Target, a zinc-binding protein from Shewanella: MNQIINNGDLPLVYSCSGSSNVAQLANSLAIELNALGIAEMSCISGVGGNVRPLVKLAKSGRPIIAIDGCPLSCSASCLNQHNIKATHHFELTNTMNLQKRQYNQCSQTDLQSALAMIISKISD

Starting design, a minibinder of 70 residues: GEESEEERRARRRREFLRRLARPLFRLTARIEAGGDFALAAELYRDLVRILASMPEAQEEARRRLARVEQ

Structure prediction before any mutation:
């Protein structure tokens, strides 16, 4: 497939960062949504750090998918700092009933199940 | 002619859903091959629903749904 991502119409996706299994899963999900051409991944650190072009993108009116690994919800918090409510917010310990573990990785099955659930919710 | 804001929003939604079909087909096939037929069936039903305007693709989704439900 040679489809080029068309960034004008896609939802934006943001993930939290960190070393826990659920944080790594959140990042992997955002990467996969971008690679599939379903969303455009942007930089949550830029939003949290008030980098003007990245904040401007987050305020563009495009739908926003925020994926957080745990209840601290760092991605949603960064967006909320700029009065942005994500169109869809997924918190993986609650949504996937996953146990947070430091320095582990989630299984490929966990990745596929989470990805399927996210795609189903945004296609509704 | 000129397109209203509502018409433009609907067109972009249809375009987005068309883009979603191929990745969703591939993901669902991986889930089916991994043996989670219940989840694969749910996703094939999503495909049948979103592909209403593309009959050939919709029929493929129905065929795969039937395969998974047997």
């Amino acid at each position: 497939m040679n489809q080029i991502i068309n960034n004008g119409d896609l939802p934006l996706v943001y993930s939290c960062s960190g070393s826990s299994n659920v944080a790594q899963l959140a990042n992997s999900l955002a990467i996969e949504l971008n690679a599939l051409g379903i969303a455009e991944m942007s930089c949550i650190s830029g939003v949290g750090g008030n980098v003007r072009p990245l904040v401007k993108l987050a305020k563009s009116g495009r739908p926003i998918i925020a994926i957080d690994g745990c209840p601290l919800s760092c991605s949603a918090s960064c967006l909320n700092q700029h009065n942005i409510k994500a169109t869809h917010h997924f918190e993986l310990t609650n949504t996937m009933n996953l146990q947070k573990r430091q320095y582990n990785q989630c299984s490929q099955t966990d990745l596929q199940s989470a990805l399927a659930m996210i795609i189903s919710k945004i296609s509704d | 002619g000129e397109e209203s804001e509502e018409e433009r929003r609907a067109r972009r939604r249809r375009e987005f859903l068309r883009r979603l079909a191929r990745p969703l087909f591939r993901l669902t096939a991986r889930i089916e091959a991994g043996g989670d037929f219940a989840l694969a069936a749910e996703l094939y039903r999503d495909l049948v629903r979103i592909l209403a305007s593309m009959p050939e693709a919709q029929e493929e989704a129905r065929r795969r749904l039937a395969r998974v439900e047997q």

The site combined a helix near the target's C-terminus with a patch around target L36 and I38 and the loop at its N-terminus. Helix 1 of the binder lay across this surface, presenting F16, L17, L20, P23, L24 and L27, with R13 hydrogen-bonded to the backbone of the target's last residues. Binder helix 2 added L43, against target A116, and D46, hydrogen-bonded to target S120.

All structures and binding outcomes here were predicted, and no affinity was measured. Each variant was compared with the parent sequence, meaning the best design up to that point. Residues belong to the binder unless assigned to the target.

## Variant 1: P23R

For the P23R variant, the predicted affinity declined. Proline in helix 1 had rested against target L36 and I38, and with arginine the complex could not be modelled reliably. A compact, nonpolar ring probably suited this hydrophobic patch better than a long, charged side chain, though removing proline may also have altered the shape of the helix.

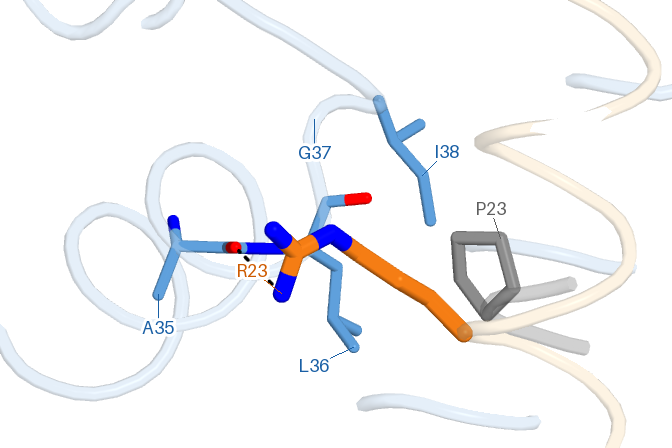
P23R beside target L36, G37 and I38, with the old side chain in gray, the new one in orange and target residues in blue. Throughout, dashed lines are the polar contacts of just the one model drawn; only those that persist from model to model count as bonds in the text.

## Variant 2: R13I/R19K/R30Y

With R13I/R19K/R30Y, all in helix 1, the binder was expected to bind less strongly. R13 had hydrogen-bonded to the backbone of target I122, S123 and D124, R19 had lain against target N6, and R30 had grazed target Q112. No dependable binding geometry emerged. Isoleucine cannot donate side-chain hydrogen bonds, which offered one explanation, but the three effects could not be separated.

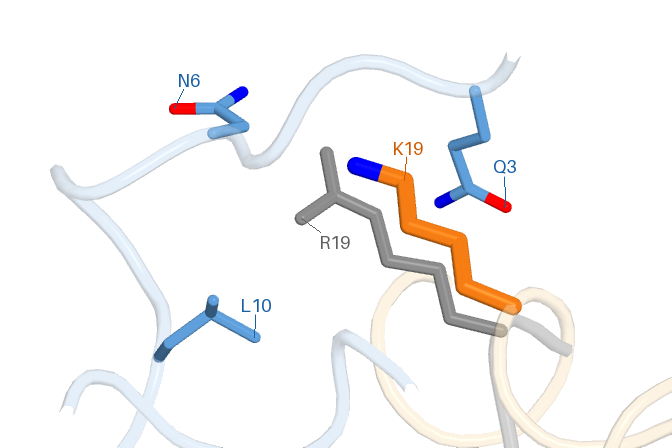
R19K near target Q3, N6 and L10, with the variant laid onto the earlier design's pose.

## Variant 3: L17Y

The computed interface of L17Y was likely worse than that of the parent sequence. Leucine in helix 1 had packed against target S123, whereas the tyrosine variant could not be placed with confidence. The larger, rigid ring may have been difficult to accommodate at the end of the target's helix. The starting design remained the parent sequence.

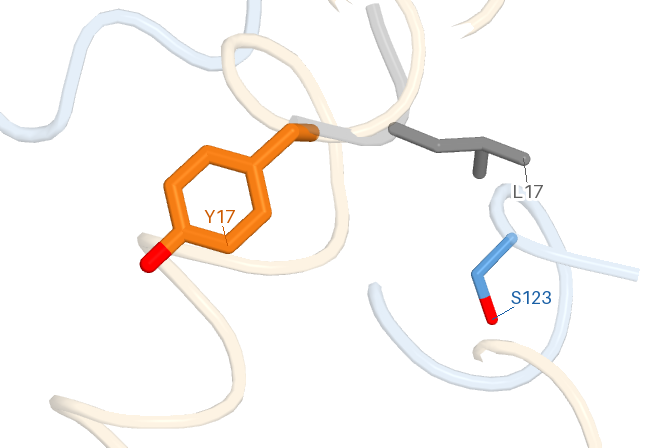
L17Y beside target S123, with the variant laid onto the earlier design's pose.

## Variant 4: R30K

The modelled complex suggested that R30K greatly tightened binding. Both arginine and lysine only brushed target Q112, so the local contact did not explain the gain. New packing appeared elsewhere: L20 met target I122, L24 met target A116, and L39 met target S113. The slimmer side chain, with its charge unchanged, may have let the helices settle more closely. R30K was carried forward.

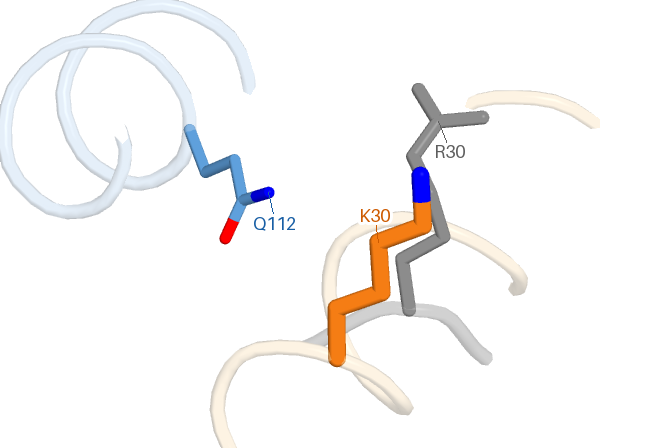
R30K next to target Q112.

## Variant 5: R11K

R11K left the predicted affinity about where it was. Neither arginine nor lysine at this helix 1 position made a lasting contact with the target. An exchange that preserved charge outside the interface had little to disturb, and it was not retained.

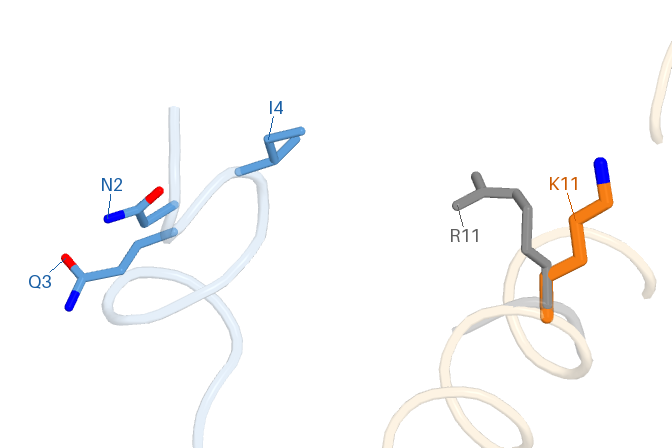
R11K with target N2, Q3 and I4.

## Variant 6: R12Y

For R12Y, the computed affinity improved. Arginine in helix 1 had lacked a steady partner, while tyrosine packed against N7 in the target's N-terminal loop. That added surface apparently outweighed two losses, the hydrogen bond from R13 to the backbone of target D124 and the contact of F16 with target I122. This variant became the parent sequence.

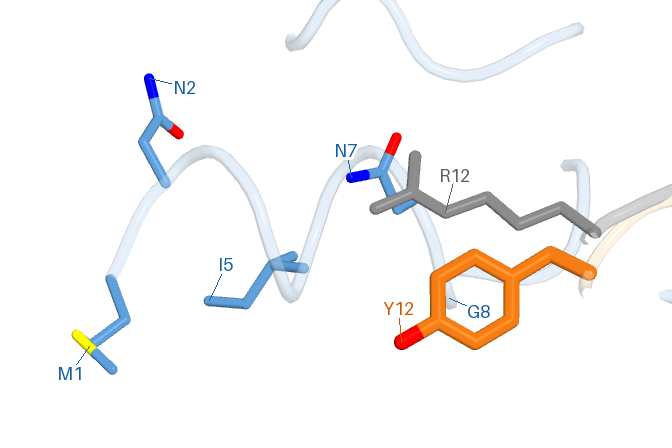
R12Y near target I5, N7 and G8.

## Variant 7: F16Y

Given F16Y, the binder was predicted to hold the target more strongly. Phenylalanine in helix 1 had packed against target L10, P11 and I38. Tyrosine kept the latter two, reached target I4 and I5, and hydrogen-bonded to the backbone of target I38; R19 also gained a bond to the backbone of target G37. The hydroxyl seemed to add a polar anchor while the ring preserved hydrophobic packing. The mutation was kept.

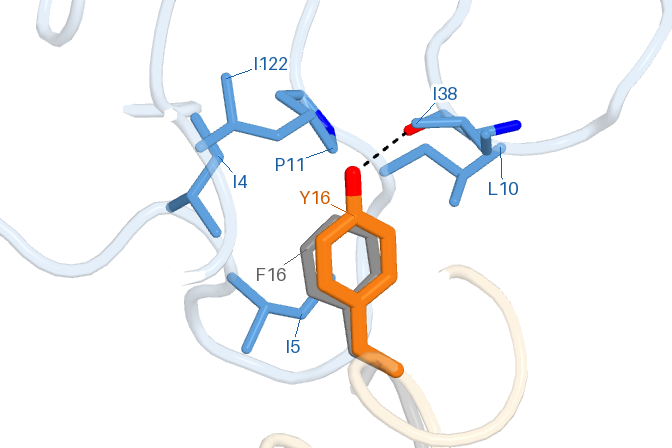
F16Y among target I4, I5, L10, P11 and I38.

## Variant 8: K30E/L39V/L43V

The interface predicted for K30E/L39V/L43V was likely far worse than that of the parent sequence. K30 had by then been resting on target Q112, while in helix 2, L39 had covered target S113 and M117 and L43 had covered target A116. The variant yielded no credible complex. The shorter valines may have fallen short of the target's helix, but the simultaneous charge reversal left the cause unresolved.

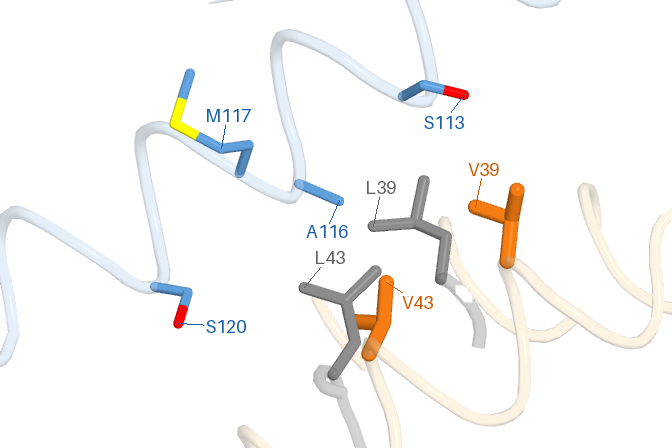
L43V and L39V opposite target S113, A116, M117 and S120.

## Variant 9: D46T

Modelling suggested that D46T loosened binding considerably. Aspartate in helix 2 had both packed against target S120 and hydrogen-bonded to it; with threonine, the binder's position became uncertain. The mutation removed a charge and introduced a branch next to the backbone, but threonine can also hydrogen-bond to serine, so the contacts did not readily account for a loss this large.

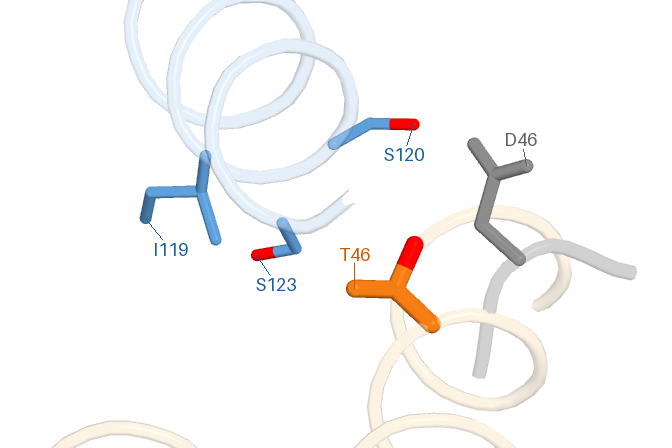
D46T facing target I119, S120 and S123.

## Variant 10: L20I

According to the model, L20I left affinity much lower than before. Leucine in helix 1 had bridged target I38, I119, I122 and S123, but isoleucine reached only target I38, and the binder shifted. Y12 lost its packing on target N7 and G8, and Y16 lost target I4. New contacts, including R19 with target L10 and I31 with target Q112, did not compensate. Since the two side chains are isomers, the position of the branch appeared decisive.

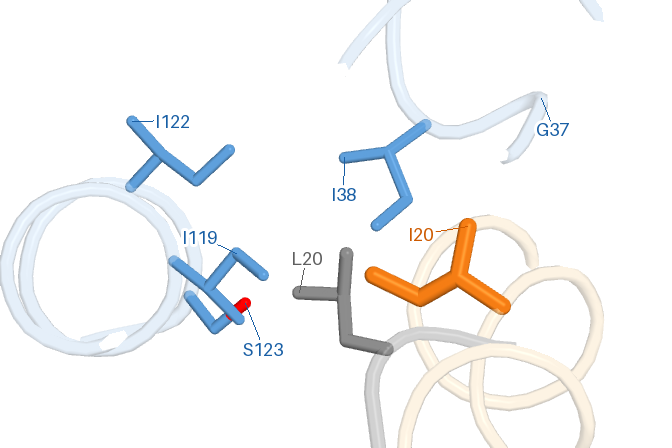
L20I between target I38 and target I119, I122 and S123.

## Variant 11: L43M

For the L43M variant, predicted affinity fell sharply. Leucine in helix 2 had sat against target A116, and methionine gave no trustworthy arrangement of the two proteins. The small alanine probably offered a shallow surface that a branched leucine covered better than a longer, more flexible chain.

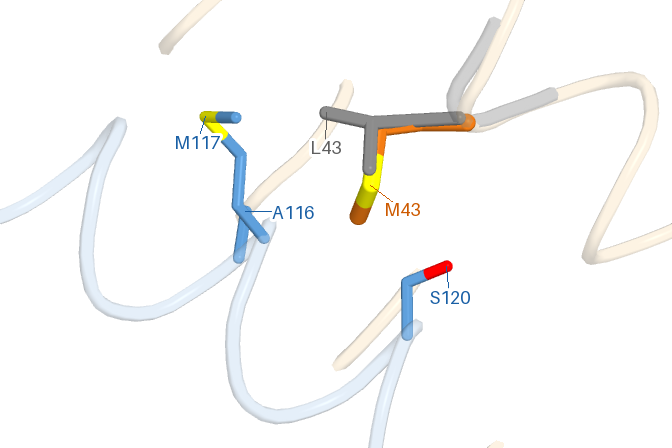
L43M near target A116, M117 and S120, with the variant laid onto the earlier design's pose.

## Variant 12: R19L

A binder carrying R19L was expected to bind much less strongly. Arginine had reached from helix 1 to hydrogen-bond with the backbone of target G37. Leucine's side chain could offer no such bond, and the complex was no longer well defined. The position thus seemed to need a long polar donor more than added hydrophobic surface.

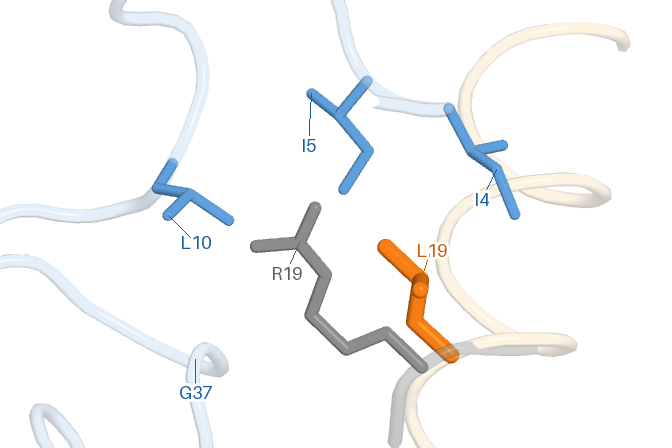
R19L with target I4, I5, L10 and G37.

## Variant 13: Y12L/R26D/I50H

The computed interface of Y12L/R26D/I50H was likely on a par with that of the parent sequence. Residue 12 moved from target N7 and G8 to target M1, I5 and N6, and residue 26 gave up a faint contact with target L36. In helix 2, H50 kept isoleucine's contact with target S123, added target S120 and hydrogen-bonded to target D124.

Elsewhere, R19 and L20 gained target I5 and P23 gained target I38, but Y16 lost target I4 and P11, and R13 lost its bond to the backbone of target S123. Gains and losses apparently cancelled, and the parent sequence stayed.

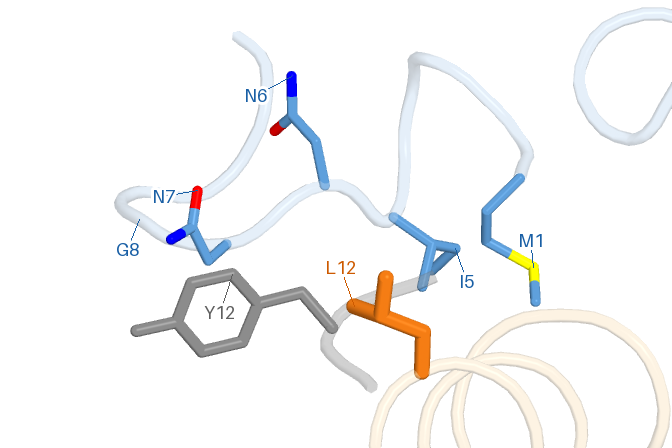
Y12L along target M1, I5, N6, N7 and G8.

## Variant 14: Y12T/L24M/I31V

The modelling indicated that Y12T/L24M/I31V greatly weakened binding. In helix 1, Y12 had covered target N7 and G8, L24 had packed against target A116, I119 and S120, and I31 had skimmed target Q112, S113 and A116. No convincing complex was obtained. Disturbed packing at the central L24 or lost reach at residue 12 was plausible, but neither was isolated.

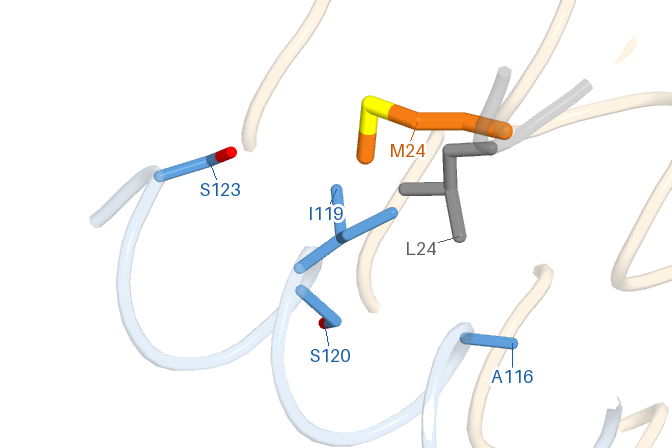
L24M facing target A116, I119, S120 and S123.

## Variant 15: Y12L

On its own, Y12L left the modelled affinity essentially unchanged. Leucine packed against target N7 and G8, just as tyrosine had. This suggested that the loop needed a sizeable uncharged side chain to rest on, with no special requirement for a ring or hydroxyl. Tyrosine stayed in the parent sequence.

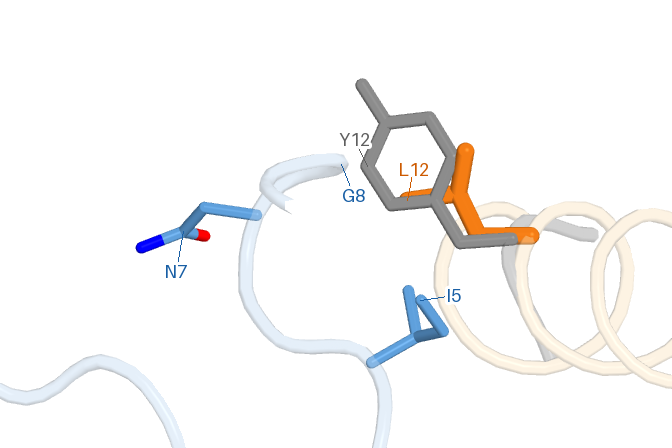
Y12L beside target I5, N7 and G8.

## Variant 16: I31V/D46T/V48I

For I31V/D46T/V48I, the predicted affinity rose. T46 preserved aspartate's packing and hydrogen bond with target S120, V31 only grazed target S113, and residue 48 in helix 2 stayed clear of the target. L24 lost its contact with target S120, and I50 its packing on target S123, so the contacts did not explain the gain.

D46T alone had been strongly unfavorable in the model, so its effect depended on one or both companion mutations, perhaps through the way the binder's helices packed together. All three were carried forward.

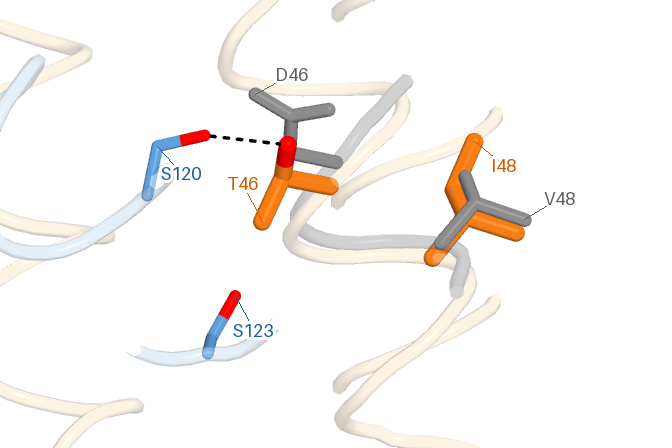
D46T and V48I, with target S120 and S123.

## Variant 17: A33E

With A33E, the binder was expected to bind about as strongly as before. Neither alanine nor glutamate at this point in helix 1 engaged the target steadily. The added charge was presumably accommodated by solvent, and the mutation was not adopted.

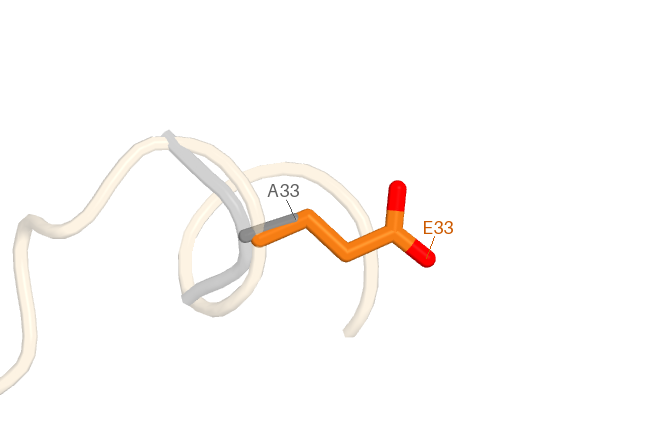
A33E, with no target residue close enough to be drawn.

## Variant 18: R9L/Y16R/I50V

The modelled interface of R9L/Y16R/I50V was likely much poorer than that of the parent sequence. R9 and I50 had made only glancing contacts, with target N6 and S123 respectively. Y16 had nestled among target I4, I5, L10, P11 and I38 and bonded to the backbone of the last. The variant had no reliable placement. Putting a charge into that hydrophobic cluster was the likeliest cause, although Y16R was not tested alone.

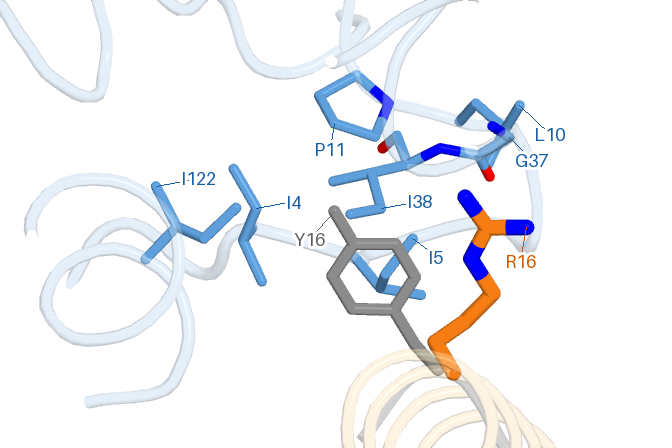
Y16R among target I4, I5, L10, P11 and I38, with the variant laid onto the earlier design's pose.

## Variant 19: R62K

The model suggested that R62K did not appreciably change binding. Residue 62 lay in helix 3, and neither side chain made a persistent contact with the target. This conservative exchange away from the site was not kept.

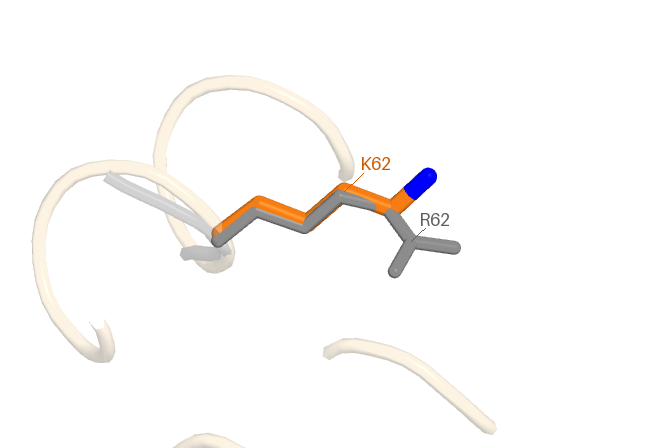
R62K, with no target residue near enough to be shown.

## The final design and its site

The best design was variant 16, which carried R12Y/F16Y/R30K/I31V/D46T/V48I. It was predicted to bind far better than the starting design, with a confidently modelled interface.

Final sequence: GEESEEERRARYRREYLRRLARPLFRLTAKVEAGGDFALAAELYRTLIRILASMPEAQEEARRRLARVEQ

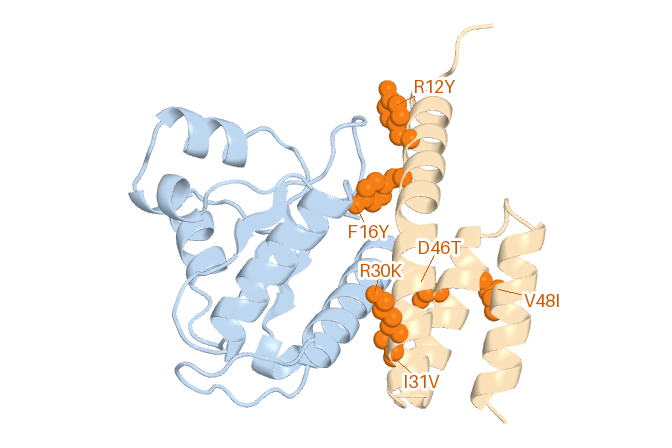
The whole final complex, with the target in pale blue, the binder in pale orange and the side chains that differ from the start as orange spheres.

The predictions favored a closely fitted hydrophobic core. L20 bridged target I38 and the target's C-terminal helix, P23 covered target L36 and I38, and leucines 17, 24, 27, 39 and 43 lined that helix. Tyrosine suited position 16, where it combined nonpolar packing with a backbone hydrogen bond, and either tyrosine or leucine served at position 12 against the target's N-terminal loop.

Around this core, the models favored polar side chains. R19 bonded to the backbone of target G37, R13 to target Q3 and the target's C-terminal backbone, and R49 formed a salt bridge with target D124. Lysine was preferred to arginine at position 30. Position 46 offered a short hydrogen-bonding partner to target S120, with threonine favored only alongside I31V/V48I.

The predictions argued against reshaping the leucines at 17, 20 and 43, even with similarly hydrophobic replacements at the latter two, against arginine at 23, and against losing the donor at 19. The substitutions tried at positions 11, 33 and 62, outside the interface, made little difference to predicted binding.